# Mutating an antibody Fv against a DUF4177 protein

Our target is a DUF4177 domain-containing protein from Flavobacteriaceae. The site we are looking at spans strands and loops, mixing exposed hydrophobic side chains with charged ones, many of them lysines.

Target sequence: MKKIILLFSILFITQFSYSQVFVEDVDINELDIKYIQLIGVNTSMFGVKFKVFVDYGQKAKMMKADGIKDSEGETKKFNTMIDALNFMHSNGWKYINYTEAEFSGKIRYVYLLEKK

Starting Fv: VH: EVQLQQSGPELVQPGASVKISCKTSGYLDFWNPYHWVKQSHGKSLEWIGGIDADFRVKSYKQSFKDKATLTVDKSSSTAYMELNSLTSEDSAVYYCATGIMDYWGQGTLVTVSA VL: DILLTQSPAILSVSPGERVSFSCRASQSVSNYLHWFQQRINGSPRLLIEYANRLKSGIPSRFSGSGSGTDFTLTINSVESEDIADYYCQQSYTDVFTFGSGTKLEIK

The two are predicted to dock like this:
């Protein structure tokens, strides 16, 4: 007697929101890397109060403070450094340590993150 | 080590438009708004406006709001300023600068002939 | 817009003298006041950022002071290469402004 007790094996929906972090055109979650720096700067120019950049080991270029992009390809806005840190944590990057540095009269808030 | 290279001199007719480019080379750490500054012959510096390359947010001095249009192409590290409806009063040297204006271009002479 | 008033319009001094440039803002700009030098036929050059911070590569004879509305640029011992126009500029608001400039002449 064949018992097919289909426990509702419900198709558990893996509607994954794929964890993606686009730095310019690169999804850094797809890279074979372990560490990044998340860098924040307070600014008050032109209504932009705060900027976040990522160093994932890419070649340094002029003007290449590479920001995080949304799904529309626009630079993602963060309210504070903690807002950015929580976003990264939700997308597969955990906090390791923190430091500050001054450059051209601006404080850089530098977080070292590790891929979960 | 950072260098801003502007496009060459322009000689134009009244009523025309001109588009000036400002290409950045060398290392800029992060965070680079572009500014544009006018200097008529023998006169002081006059800030026209600025644009944030990352968010493309713009600010203009009120007197230039209908005269100048600022754009940026971040992939080529090039900022642009377009001046429209040119008159002889627009004849000047135009500078671009980055950051808190710690790096400047060489200037672009625009001459609007009668 | 914040008005920056520079005085005097012309400073004429002998080599080796101490000279001071004045910049007064129409409202407080905190320390968001910067000083620029422009030699004849040259682009402006940033000398002092944030009122008193000497930019790297600028000779130590240059210094800045002040906060709020009253600011001073000082050259302790003027040299012939210092012949230039000097501008103050504020970045406190999203609409930047320059002062009208002070011309330095050497006798």
């Amino acid at each position: 007697m064949k018992k097919i007790i289909l426990l509702f094996s419900i198709l558990f929906i893996t509607q994954f929101s794929y964890s993606q972090v686009f730095v310019e055109d690169v999804d850094i979650n797809e890279l074979d890397i372990k560490y990044i720096q998340l860098i924040g700067v307070n600014t008050s120019m032109f209504g932009v109060k705060f900027k976040v950049f990522v160093d994932y080991g890419q070649k340094a270029k002029m003007m290449k403070a590479d920001g995080i992009k949304d799904s529309e390809g626009e630079t993602k806005k963060f309210n504070t450094m903690i807002d950015a840190l929580n976003f990264m944590h939700s997308n597969g990057w955990k906090y390791i340590n923190y430091t500050e540095a001054e450059f051209s009269g601006k404080i850089r808030y530098v977080y070292l993150l590790e891929k979960k | 080590e950072v260098q801003l290279q502007q496009s060459g001199p322009e000689l134009v007719q009244p009523g025309a438009s001109v588009k000036i480019s400002c290409k950045t080379s060398g290392y800029l750490d992060f965070w680079n708004p572009y500014h544009w500054v006018k200097q008529s012959h023998g006169k002081s510096l006059e800030w026209i406006g600025g644009i944030d390359a990352d968010f493309r947010v713009k600010s203009y001095k009120q007197s230039f709001k209908d005269k100048a249009t600022l754009t940026v192409d971040k992939s080529s590290s090039t900022a642009y300023m377009e001046l429209n409806s040119l008159t002889s009063e627009d004849s000047a040297v135009y500078y671009c600068a980055t950051g808190i204006m710690d790096y400047w271009g060489q200037g672009t002479l625009v001459t609007v002939s009668a | 817009d914040i008005l920056l008033t520079q005085s005097p319009a012309i400073l004429s001094v002998s080599p080796g003298e101490r000279v001071s440039f004045s910049c007064r803002a129409s409202q407080s700009v905190s320390n968001y006041l910067h000083w620029f030098q422009q030699r004849i036929n040259g682009s402006p050059r940033l000398l002092i950022e944030y009122a008193n911070r000497l930019k790297s590569g600028i000779p130590s004879r240059f210094s800045g002071s002040g906060s709020g509305t009253d600011f001073t640029l000082t050259i302790n011992s003027v040299e012939s290469e210092d012949i230039a126009d000097y501008y103050c500029q504020q970045s406190y608001t999203d609409v930047f402004t320059f002062g009208s400039g002070t011309k330095l002449e050497i006798k």

Binder residues carry HC or LC, for heavy or light chain, and residues without a prefix are the target's. Numbering runs sequentially along each chain. Every structure and binding effect here is computed rather than measured.

At the start, HC CDR-H1 lies against V41, F53 and R108, HC CDR-H2 meets K51 and T75, and both chains surround F46. We compare each variant with the best so far, the working design.

## HC F55->Y

The HC F55->Y variant, modelled with the target, is seemingly no different as a binder. Either ring lies against V48, K51, T75 and K77 from CDR-H2, and the added hydroxyl finds no steady partner. We keep the starting design.

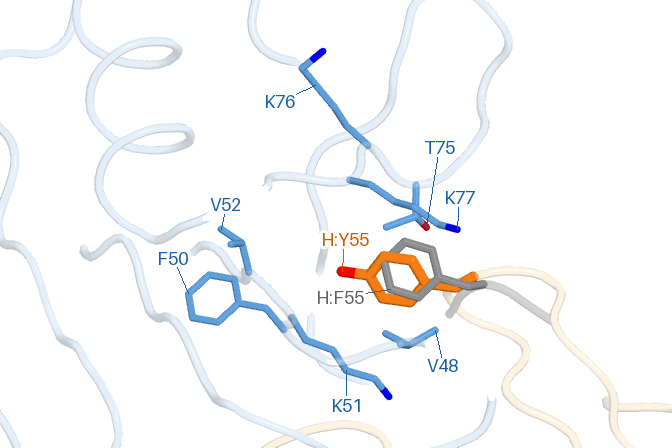
HC F55->Y beside V48, K51, T75 and K77, with the old side chain gray, the new one orange and target residues blue. The close-ups each come from a single predicted structure, whose polar contacts are dashed; the text counts only contacts that most of the models share.

## HC W31->Q

The HC W31->Q change does not appreciably alter predicted affinity. In CDR-H1, tryptophan rests against T43, K51 and K106. Glutamine instead touches M63 and A65 and makes a backbone hydrogen bond with K51. It looks like an even trade, and we leave it aside.

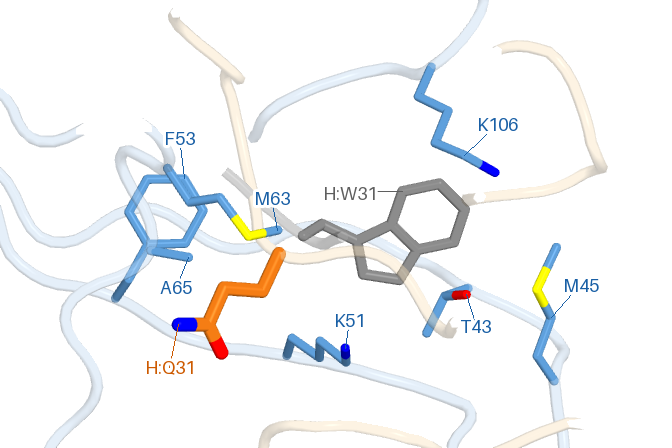
HC W31->Q among T43, K51, M63, A65 and K106.

## HC D29->T

Looking at HC D29->T, the computed verdict is neutral. This CDR-H1 aspartate touches F103 and forms a salt bridge with R108, while threonine makes no lasting contact. The bridge seems dispensable here, perhaps because water competes for exposed charges. The starting design stays.

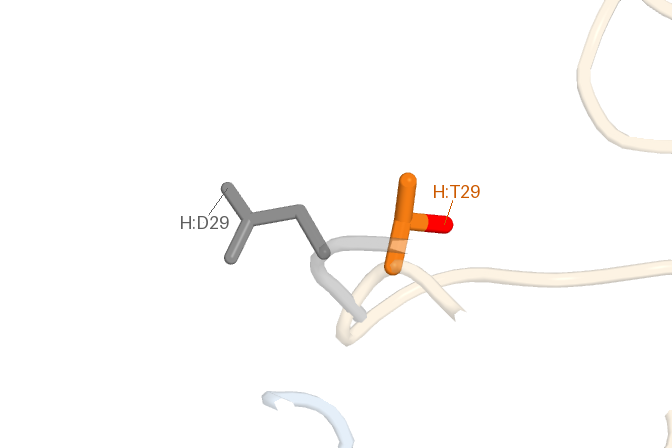
HC D29->T, with the old binder laid onto the new pose and no target residue near enough to draw.

## HC D54->E with HC F55->Y

Under HC D54->E and HC F55->Y together, predicted affinity moves upward. The aspartate pairs with K51. Glutamate, one carbon longer, pairs with K69 instead and hydrogen bonds to T75 and the G67 backbone, despite the nearby acids E24 and D66. The tyrosine now adds F53 and a hydrogen bond to the V52 backbone.

Tyrosine alone was neutral, so the gain may come from glutamate or from the combination. We carry both forward.

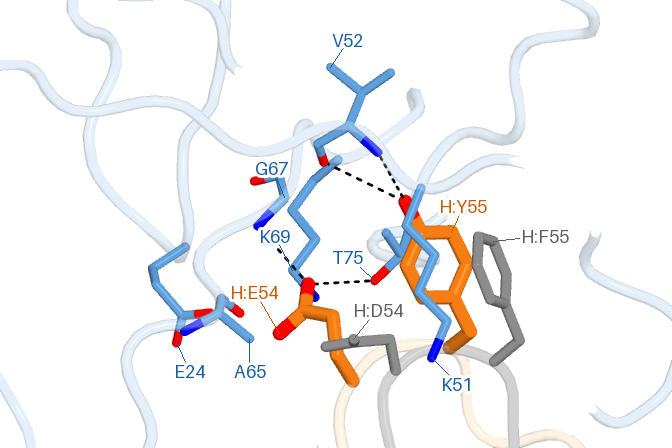
HC D54->E and HC F55->Y near K51, V52, G67, K69 and T75.

## HC I100->L

Next is HC I100->L, and modelled binding improves. In CDR-H3, isoleucine touches M45, whereas leucine has no steady contact in this model, so the local contacts don't explain the gain. Elsewhere, HC Y27 gains a hydrogen bond to the A60 backbone and HC L28 meets M62, suggesting a small resettling. This becomes the working design.

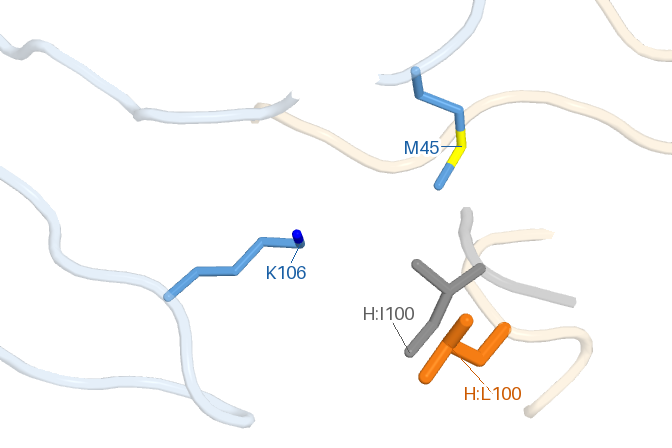
HC I100->L near M45 and K106.

## HC F30->H

HC F30->H leaves the predicted hold on the target looser. From CDR-H1, phenylalanine sits among I39, V41, F53, M63, A65 and R108, and histidine retains only F53. A smaller, more polar ring probably suits this largely hydrophobic patch poorly. We keep phenylalanine.

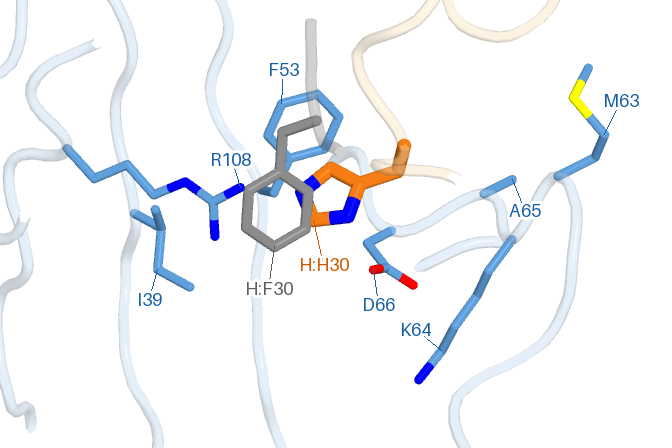
HC F30->H near I39, F53, M63, A65 and R108.

## HC G26->R

The HC G26->R variant is, by prediction, a much weaker binder. This glycine at the start of CDR-H1 only grazes M62, and with arginine the complex cannot be placed reliably. The loop may need glycine's backbone freedom or small size, but we have no trustworthy contacts to check. Glycine stays.

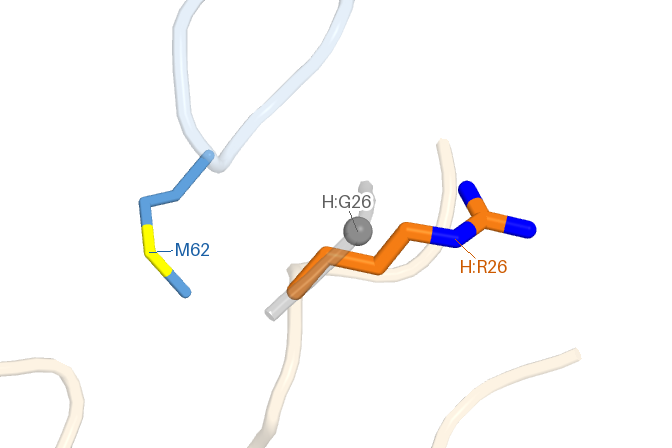
HC G26->R beside M62.

## HC V57->M

The HC V57->M change sharply decreases computed affinity. Both side chains touch F46 and V48 from CDR-H2, so those contacts don't explain the drop. Further away, HC F30 loses I39 and HC K74 loses its salt bridge with D66. Perhaps the longer, more flexible methionine nudges the binder out of position. We retain valine.

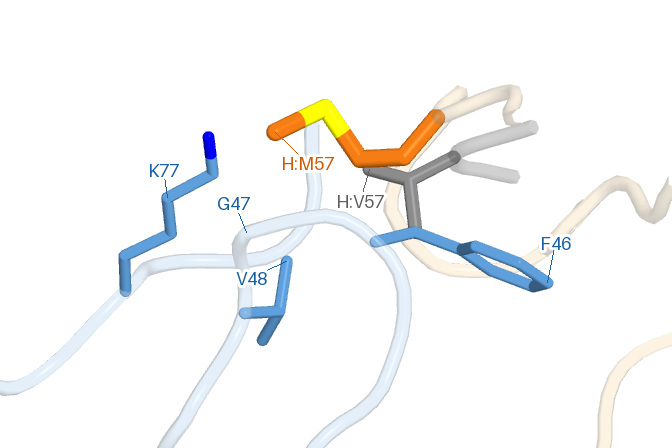
HC V57->M beside F46 and V48.

## HC Y34->L

For HC Y34->L, the predicted verdict is strongly unfavorable. The CDR-H1 tyrosine lies against M62, and leucine makes no stable contact. Hydrogen bonds from HC Y27 to A60 and HC L28 to M62 also disappear. Aromatic rings pair well with methionine, and this one may brace the loop too. The working design stands.

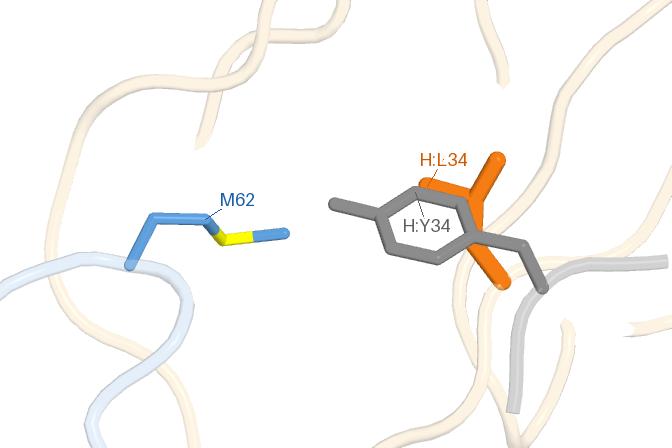
HC Y34->L beside M62.

## HC Y34->N with LC Y50->R

Under HC Y34->N and LC Y50->R, expected affinity falls steeply. Asparagine loses M62, and HC Y27 again lets go of A60. In CDR-L2, arginine touches G105 and hydrogen bonds to its backbone, where tyrosine had no steady partner. The losses echo the leucine variant, though we cannot apportion the effect. Neither mutation is kept.

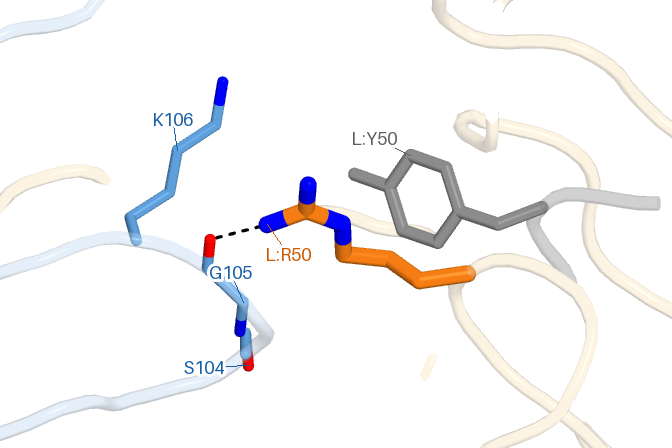
LC Y50->R near S104, G105 and K106.

## HC W31->Q on the current working design

We return to HC W31->Q, and predicted binding improves. Tryptophan here touches V41 and K106. Glutamine contacts V41, T43 and R108, with hydrogen bonds to R108 and the N42 backbone, which suits an amide that can both donate and accept.

The same mutation was neutral earlier, so the intervening changes seem to have brought new partners within reach. We carry it forward.

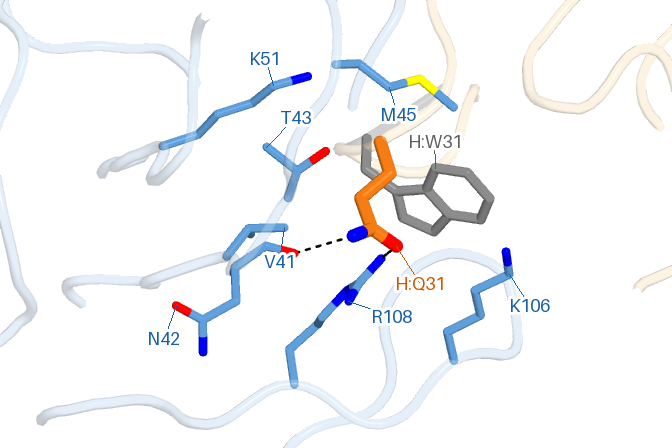
HC W31->Q among V41, N42, T43, K106 and R108.

## HC D52->Q with HC E54->Q

HC D52->Q with HC E54->Q leaves the modelled hold far looser, and no dependable binding arrangement emerges. In the working design, these CDR-H2 acids form salt bridges with K51 and K69, respectively. Neutral amides cannot supply that charge pairing, a plausible cause, although neither mutation is tested alone. Both acids stay.

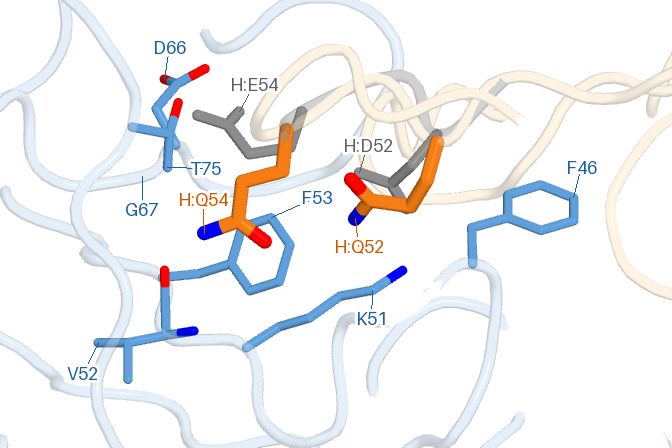
HC D52->Q and HC E54->Q, laid onto the earlier design's pose, near K51, F53, G67 and T75.

## HC Y34->S with LC D94->S

The variant with HC Y34->S and LC D94->S is computed to be a much weaker binder. HC S34 gives up M62 and merely brushes M63. In CDR-L3, LC S94 still touches F46 but lacks the aspartate's hydrogen bonds to the backbone of F46 and G47. The binder also shifts on the target. Either loss could matter, and we adopt neither change.

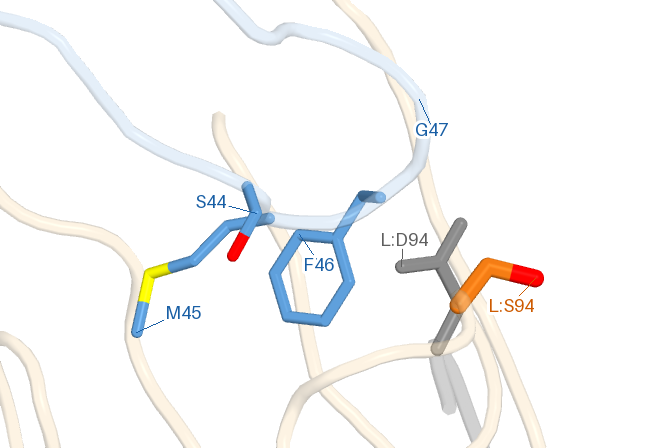
LC D94->S beside M45, F46 and G47.

## HC F30->P with HC Y55->F

Together, HC F30->P and HC Y55->F greatly decrease predicted affinity. Proline retains only F53 from the hydrophobic patch, and the backbone hydrogen bond with K51 is gone. HC F55 loses V48 and the hydrogen bond to V52. The histidine result makes us suspect HC position 30, but this pair cannot settle it. The working design is unchanged.

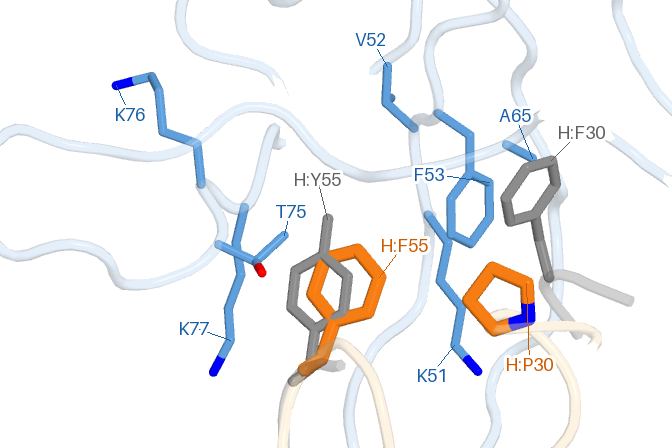
HC F30->P and HC Y55->F, with the old binder laid onto the new pose, near K51, V52, F53 and A65.

## HC Q31->I

Looking at HC Q31->I, the modelled verdict is heavily unfavorable. Isoleucine touches V41 and F53 and makes a backbone hydrogen bond with K51, but its hydrocarbon side chain cannot replace glutamine's bonds to N42 and R108. That probably contributes, as may HC Y27 releasing A60. We keep glutamine.

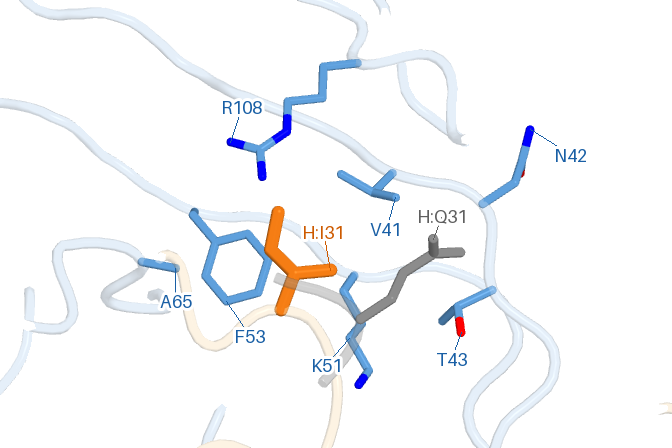
HC Q31->I among V41, N42, K51, F53 and R108.

## HC Q31->Y

Under HC Q31->Y, predicted affinity moves far downward. Tyrosine hydrogen bonds to T43 and rests against M45 and K51, but misses N42 and R108, and the HC Y27 bond to A60 again breaks. Apparently a hydrogen bond elsewhere is no substitute for glutamine's fit. Glutamine remains.

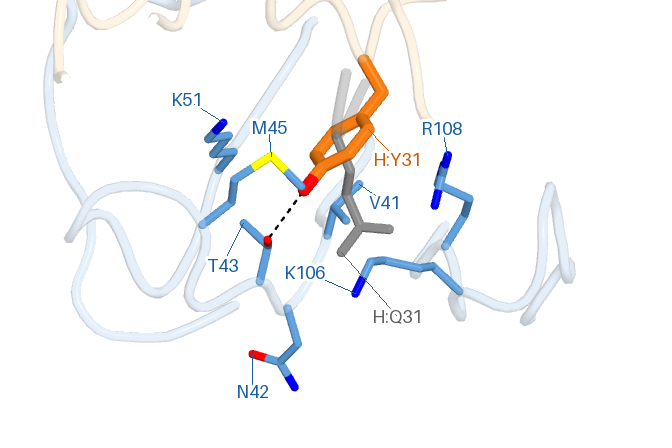
HC Q31->Y among N42, T43, M45, K51 and R108.

## The resulting design

The best design overall carries HC W31->Q, HC D54->E, HC F55->Y and HC I100->L. It is predicted to bind far better than the start, with a confidently modelled interface.

Final Fv: VH: EVQLQQSGPELVQPGASVKISCKTSGYLDFQNPYHWVKQSHGKSLEWIGGIDAEYRVKSYKQSFKDKATLTVDKSSSTAYMELNSLTSEDSAVYYCATGLMDYWGQGTLVTVSA VL: DILLTQSPAILSVSPGERVSFSCRASQSVSNYLHWFQQRINGSPRLLIEYANRLKSGIPSRFSGSGSGTDFTLTINSVESEDIADYYCQQSYTDVFTFGSGTKLEIK

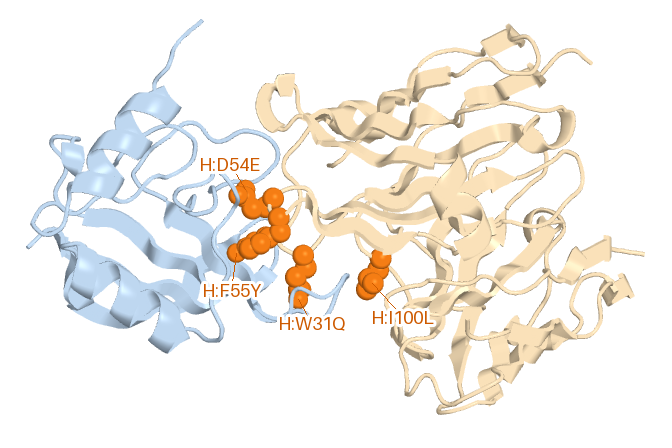
The whole final complex, with the target pale blue, the binder pale orange and side chains differing from the start as orange spheres.

## What this target wants

The predictions favor an interface carried mainly by HC CDR-H1 and CDR-H2. HC position 30 wants a hydrophobic ring against I39, V41 and F53, and HC position 34 a tyrosine against M62. At HC position 31, glutamine is preferred once it can reach N42 and R108. The hydrogen bond from HC Y27 to A60 vanishes in many variants predicted to be weaker, so it is worth watching.

In CDR-H2, the models favor HC D52 and HC E54 facing K51 and K69, with HC Y55 alongside, though the evidence comes from paired changes. Around F46, they favor the compact HC V57 and, less certainly, the backbone-bonding LC D94. They also prefer leucine at HC position 100, which touches M45 in the final model, for reasons that remain unclear.

The predictions argue against arginine at HC G26, methionine at HC V57, shrinking the rings of HC F30 or HC Y34, swapping HC Q31 for isoleucine or tyrosine, and neutralizing both CDR-H2 acids together.